Designing a nanobody against the immunity protein Imm1

The target is Imm1 from Pseudonocardiaceae, possibly a single domain of it: MAELGVWYDQDSRDAYDEGDPVIPMRTAAELDALIERVRADTVAHRCPAMIQVGILGNEGYPVLEVGLGQDKGFIHYHAHDAGRTIGDGDPATTVEYVYMGSLSDVPADSEVPIETVRRGLHEFLATGTRPSVVSEEP

The starting binder is a nanobody, or VHH: QVQLVESGGGLVQPRGSLRLSCAASGFAFELMMLSWYRQAPGKEREMVSTIMPFGSSTNYSDSVKGRFTISRDNAKNTVYLHMNSLKPEDTAVYYCNAKYFGRNPWGQGTQVTVSS

This is the structural model for those sequences.
């Protein structure tokens, strides 16, 4: 069973600021609590947040970029078998997420139902490998 | 541990051009938010340009917009600052900065001097 590291930095524009620390995650309950914290923090905001997720003790891959919206989110998986979630959005458009204190454009067709994102994160916690909800990039 | 090493600074004439490089050691370079800052003598360090890890989004301070371009090459673990139309007020030590996974490393800087 892997111990995950989650980095959720809401304001990283100040270069002298240490920012928020990496949050260790060992259990599904801790992971669910974090997911709900991130979603709650942005419920009244124009756009949701995205976070970084990796395996504590590993240097490098795999690492995930994860969007945590109210109804939708996404997973981008960075490894040798890289991939992303693929939903029904328009591949020619983007949606905005707050990432390290800045706005980032994410392909609209990366978005899937938030429960799909939750399932993918639970699989990553359990296996440390590419979640089944993540399609491998061609 | 990530280390950043800047290079490419030097003495250049006004309206000249220069390319700075910052090589990052370590893993997961594509997840780093990379920035260039500069500090002129007697002044505070100021942001010059930032490139986000996702979507290639870039940002520039007003003083350099249209003259400087930030870019990254994830295959080489390197971020660049292409500086054109250089002015004496661009004289400063230029620093590379990265943010990722709760870390905020800085390079040691590279001197850029624009002569009159």
């Amino acid at each position: 069973m892997a111990e995950l590291g989650v980095w959720y930095d809401q304001d990283s524009r100040d270069a002298y600021d240490e920012g928020d620390p990496v949050i260790p995650m060992r259990t599904a309950a801790e992971l669910d609590a974090l997911i709900e914290r991130v979603r709650a923090d942005t419920v009244a905001h124009r756009c949701p947040a995205m976070i970084q997720v990796g395996i504590l003790g590993n240097e490098g891959y795999p690492v995930l970029e994860v969007g945590l919206g109210q109804d939708k989110g996404f997973i981008h998986y960075h490894a040798h078998d890289a991939g992303r979630t693929i939903g029904d959005g328009d591949p020619a458009t983007t949606v905005e997420y707050v990432y390290m204190g800045s706005l980032s454009d994410v392909p609209a067709d990366s978005e899937v139902p938030i429960e799909t994102v939750r399932r993918g994160l639970h699989e990553f916690l359990a296996t440390g490998t590419r979640p089944s909800v993540v399609s491998e990039e061609p | 541990q990530v280390q950043l090493v800047e290079s490419g600074g030097g003495l250049v004439q006004p309206r000249g051009s220069l390319r700075l490089s910052c090589a990052a050691s370590g893993f997961a370079f594509e997840l780093m938010m990379l920035s260039w800052y500069r500090q002129a003598p007697g002044k505070e360090r100021e942001m010059v340009s930032t490139i986000m890890p996702f979507g290639s989004s870039t940002n520039y301070s007003d003083s350099v917009k249209g003259r400087f371009t930030i870019s990254r090459d994830n295959a080489k673990n390197t971020v660049y600052l292409h500086m054109n139309s250089l002015k004496p007020e661009d004289t400063a030590v230029y620093y590379c900065n990265a943010k990722y996974f709760g870390r905020n490393p800085w390079g040691q800087g590279t001197q850029v001097t624009v002569s009159s």

The site spans several target strands and their neighboring loops. The binder's CDR1 loop lies against target G60, Y61 and V63, while CDR2 covers a largely hydrophobic patch around target Y99, M100 and V106. CDR3 reaches target V22 and Q52, and the framework rests on target A15 and Y16. Numbering runs sequentially along each chain, without an antibody scheme.

All structures and binding outcomes here are computed, not measured. Each mutant is built on, and compared with, the best sequence so far, called the working design.

Problem: What does A28L/M33K do in CDR1?

Solution: The mutant comes out ahead in the prediction and becomes the working design. Where alanine only grazes target Y61, leucine nestles against G60, Y61 and V63 and makes a backbone hydrogen bond to Y61. Lysine keeps methionine's contact with target M100 and adds a hydrogen bond to its backbone. Binder K99 also gains a salt bridge to target D9. Either mutation could be responsible.

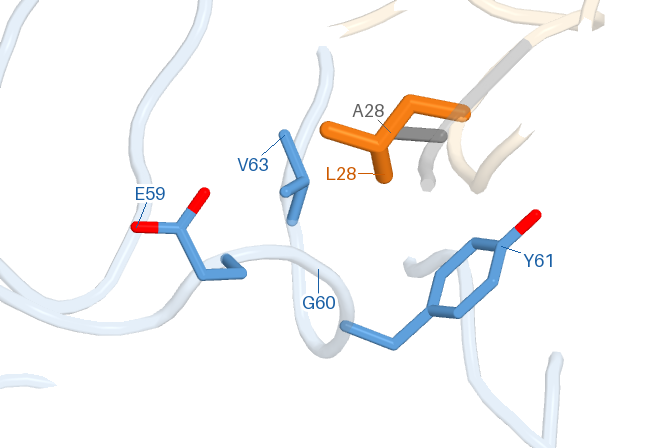
A28L beside target G60, Y61 and V63, with the old side chain gray, the new one orange and target residues blue. Here and below, any dashes link polar atoms that lie close in one sampled model; a bond that most other predictions lack is treated as absent in the text.

Problem: How does F54K/G102V, spanning CDR2 and CDR3, fare?

Solution: It falls far behind in the prediction. Phenylalanine lies against target M50, E65, H76, Y99 and V106, whereas lysine offers only a salt bridge to E65. Valine settles on target V22, the pose shifts, and binder E30 loses target Y61. The charge pair may be a poor substitute for hydrophobic packing, though valine could share the blame.

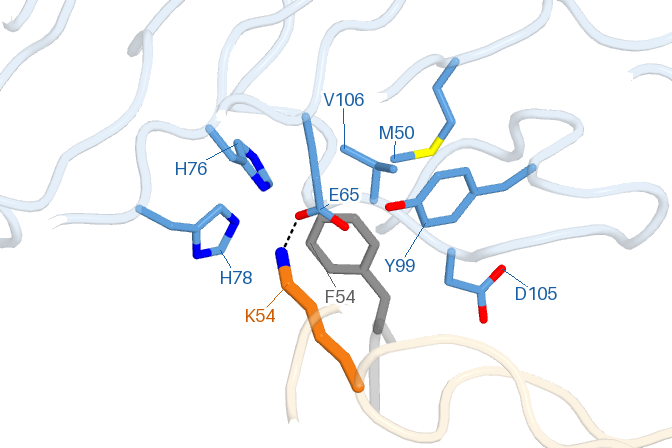
F54K with target M50, E65, H76, Y99 and V106.

Problem: What about F54I/F101Y in the same two loops?

Solution: This pair comes out ahead in the prediction, and both mutations carry forward. Isoleucine keeps phenylalanine's partners except target E65, so the patch stays covered by a nonpolar side chain. Tyrosine gives up some packing, including target W7, but hydrogen bonds to the backbone of target G5. Their separate contributions are unknown.

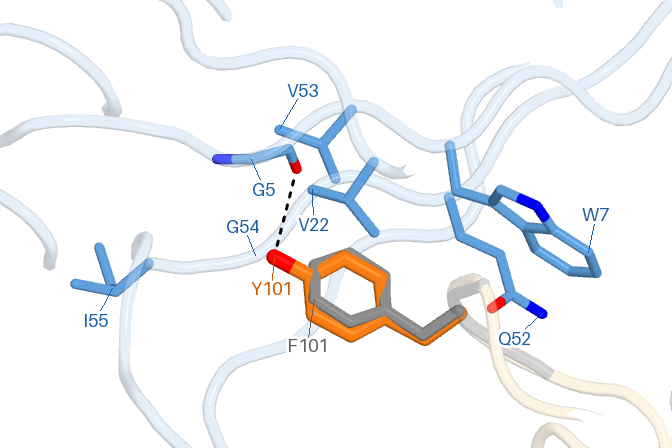
F101Y with target G5, W7, V22, Q52 and G54.

Problem: What happens when L28F puts a ring into CDR1?

Solution: The prediction puts it behind, so leucine stays. Phenylalanine retains leucine's contacts and adds target E59, but neighboring binder F27 loses target G60. The adjacent rings may crowd each other.

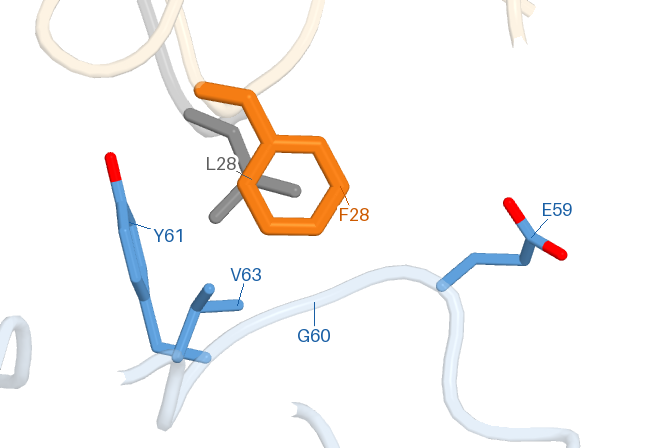
L28F with target E59, G60, Y61 and V63.

Problem: Where does K33E/S57G, in CDR1 and CDR2, land?

Solution: It lands far behind in the prediction and is dropped. In the working design, lysine hydrogen bonds to target M100 and S102, and serine brushes target L103 and D105. The mutant cannot be placed reliably, so its contacts are unknown. Charge reversal near an acidic target and a floppier loop are both possible causes.

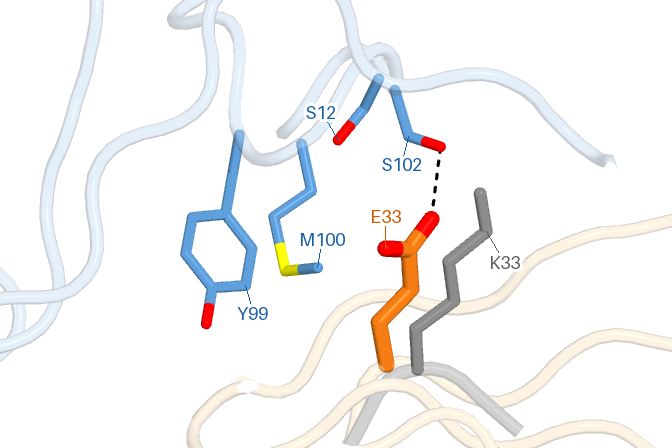
K33E with target S12, Y99, M100 and S102.

Problem: What if P53D/G55P moves the proline along CDR2?

Solution: The mutant comes out far behind in the prediction. The original proline sits against target Y99 and M100, while aspartate finds no lasting partner. The new proline reaches target M50, Y99, S104 and D105, much more than glycine does, but CDR1 loses contacts with target G60 and Y61. Reshaping the loop may disturb the wider fit.

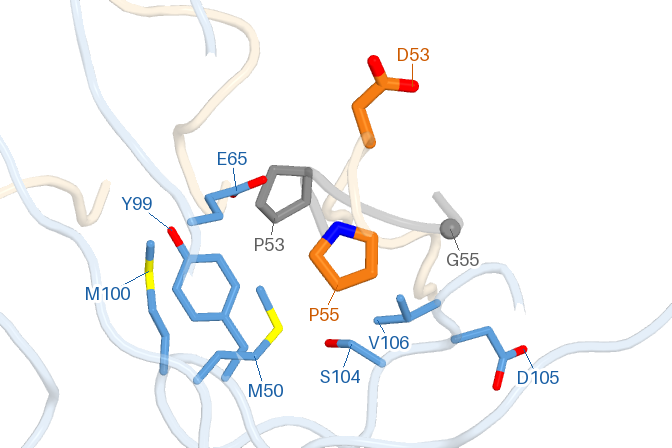
P53D/G55P with target M50, Y99, M100, S104 and D105.

Problem: How does L28F/S57H, in CDR1 and CDR2, compare?

Solution: It trails the working design in the prediction. Phenylalanine again adds target E59. Histidine turns serine's faint contact into packing along target L103, S104 and D105, with a hydrogen bond to D105. Since L28F alone also falls behind, histidine is not necessarily at fault.

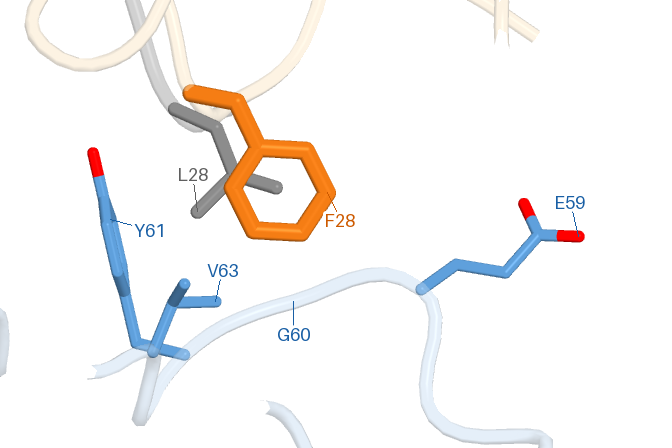
L28F near target E59, G60, Y61 and V63.

Problem: What does S57N do by itself in CDR2?

Solution: In the prediction it comes out ahead, and it joins the working design. Asparagine lies against target S104 and D105, hydrogen bonding to both the backbone and side chain of D105. Its amide probably bridges a gap that serine is too short to span.

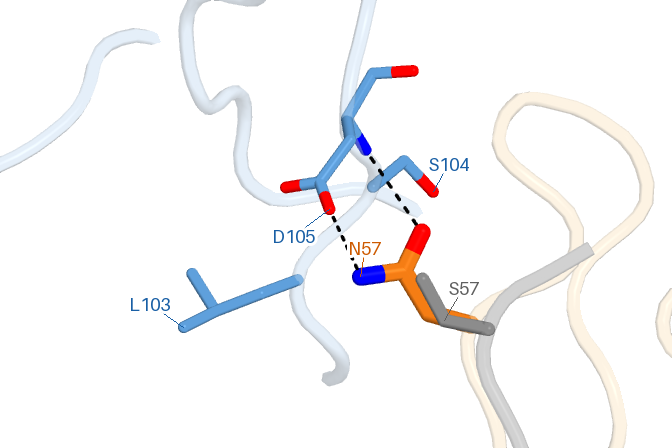
S57N with target L103, S104 and D105.

Problem: What follows when F27L takes a ring out of CDR1?

Solution: The prediction is about level, and phenylalanine stays. Leucine holds target Y61 but lets go of G60. Elsewhere, binder K99 trades target W7 and D9 for hydrogen bonds to target S12 and D17. The ring appears dispensable.

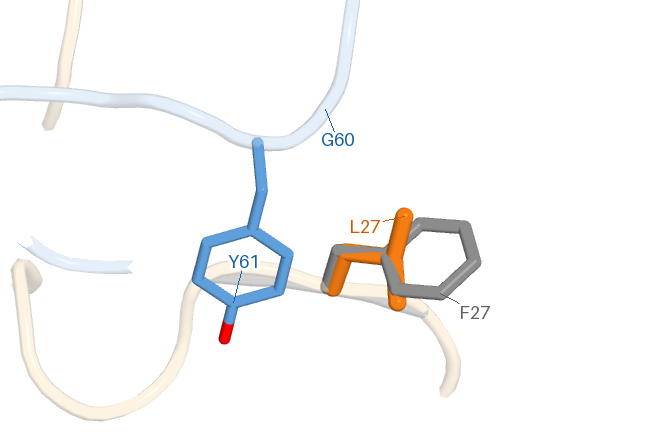
F27L with target G60 and Y61.

Problem: How does CDR3 respond to Y101M?

Solution: The two designs roughly tie in the prediction, so tyrosine remains. Methionine loses the hydrogen bond to target G5 and moves its packing from target G5, V22 and G54 to Q52, V53 and V63. The backbone hydrogen bond to target Q52 survives, which may help explain the tolerance.

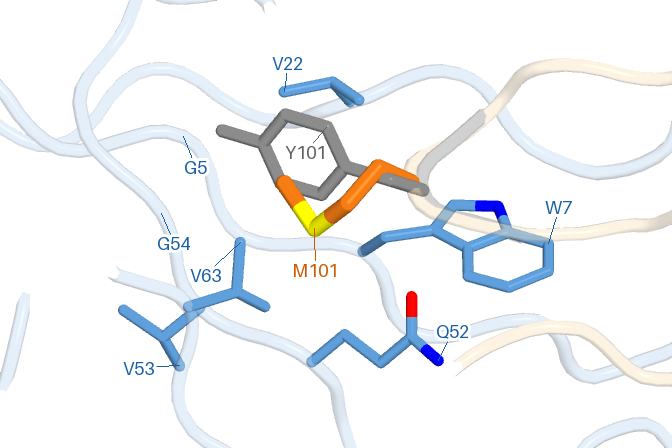
Y101M with target G5, V22, Q52, V53 and V63.

Problem: What comes of the aliphatic swaps L28V/I54L in CDR1 and CDR2?

Solution: Together they come out behind in the prediction, and neither is kept. The shorter valine loses target V63 and the backbone hydrogen bond to Y61. Leucine at binder position 54 gives up target Y99 while gaining E65, F74 and a backbone hydrogen bond to S104. Side-chain shape seems to matter at one or both positions.

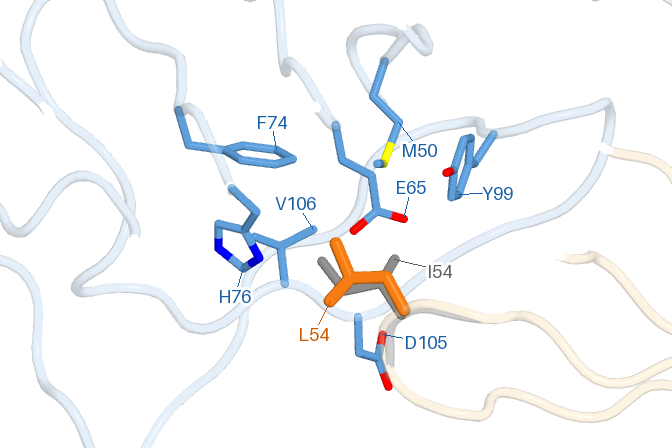
I54L with target M50, E65, F74, H76, Y99 and V106.

Problem: What is the effect of M52R in CDR2?

Solution: The prediction places it far behind. Methionine lies across target Y99, M100 and S102. Arginine hydrogen bonds to the M100 backbone but keeps only the packing against S102, and binder N57 loses its bonds to target D105. New polar contacts apparently cannot make up for these losses.

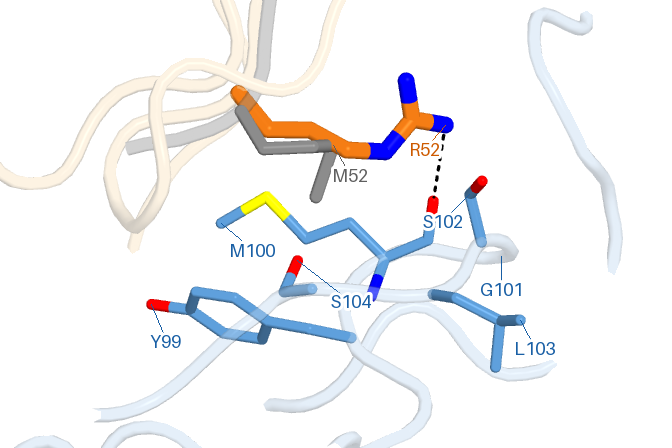
M52R with target Y99, M100 and S102.

Problem: And M52G, at the same position?

Solution: It also comes out far behind in the prediction, leaving methionine in place. Glycine maintains none of the contacts with target Y99, M100 and S102. Together with the arginine result, this suggests that methionine's nonpolar packing is what matters.

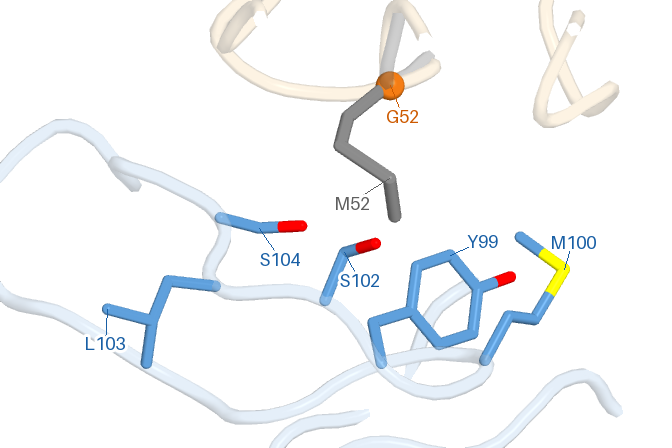
M52G with target Y99, M100 and S102.

Problem: What happens when G102L adds a side chain in CDR3?

Solution: The mutant falls behind in the prediction and is set aside. Glycine only skims target W7, D20 and V22. Leucine rests on V22, but binder Y101 loses that same contact. The neighbors may compete for space, or the loop may need glycine's flexibility.

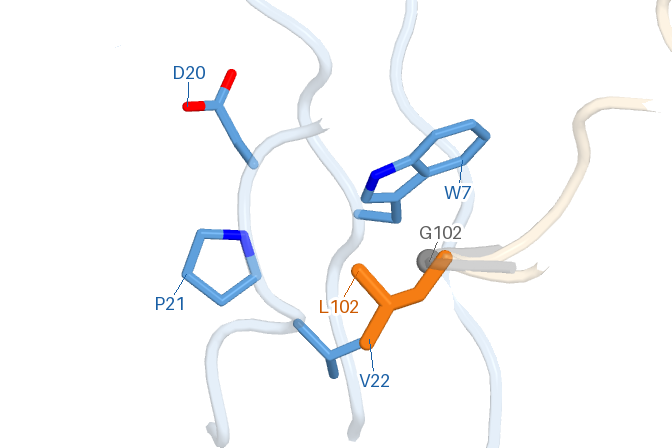
G102L with target W7, D20, P21 and V22.

Problem: How does P53Q/G55K fare in CDR2?

Solution: It comes out far behind in the prediction. Glutamine keeps target Y99 and hydrogen bonds to E65 but lacks proline's contact with M100, while lysine reaches target T94, D105 and P107. Binder M52 loses target M100, and binder I54 loses target Y99. Replacing the proline, the glycine or both may distort the loop that positions these hydrophobic neighbors.

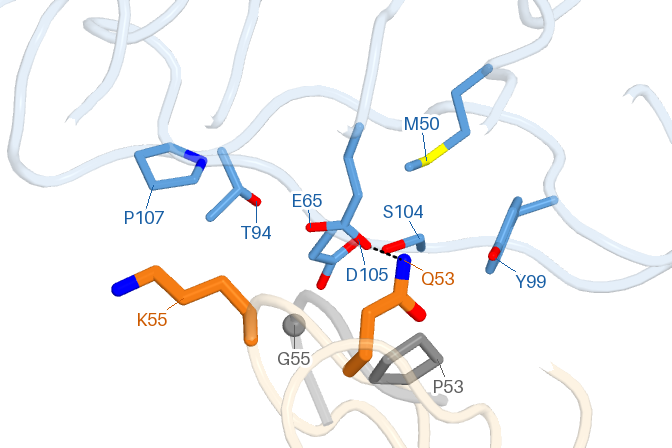
P53Q/G55K with target E65, T94, Y99, D105 and P107.

The best design overall is A28L/M33K/F54I/S57N/F101Y. It comes out far ahead of the start in the prediction, with a confidently modelled interface.

Its sequence is: QVQLVESGGGLVQPRGSLRLSCAASGFLFELMKLSWYRQAPGKEREMVSTIMPIGSNTNYSDSVKGRFTISRDNAKNTVYLHMNSLKPEDTAVYYCNAKYYGRNPWGQGTQVTVSS

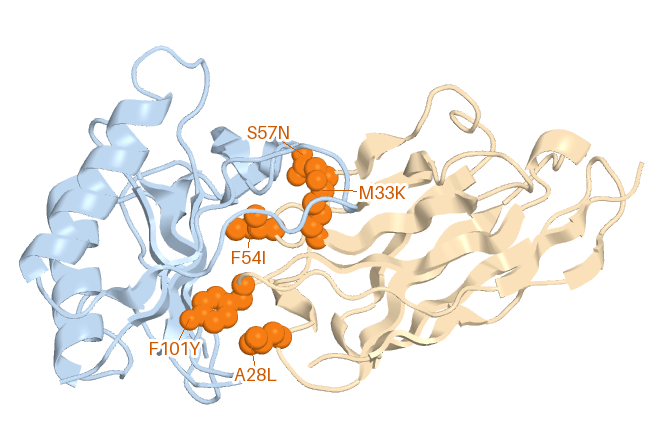
The final complex, with the target pale blue, the binder pale orange and side chains that differ from the start as orange spheres.

For this target, the predictions favor a hydrophobic CDR2, with binder M52, P53 and I54 covering target M50, Y99, M100 and V106, and an amide at N57 bonding to target D105. In CDR1 they favor binder L28 against target Y61 and V63, paired with K33 at the target M100 backbone. Binder positions 27 and 101 accept the aromatic and nonaromatic hydrophobic residues tried.

The predictions disfavor arginine or glycine at binder position 52, phenylalanine at 28 and bulk at 102. Paired mutations also caution against an acid at 33, a charge at 54, and replacing binder P53 and G55 together. Extra hydrogen bonds are favored here when the hydrophobic packing around target Y99 and M100 stays intact.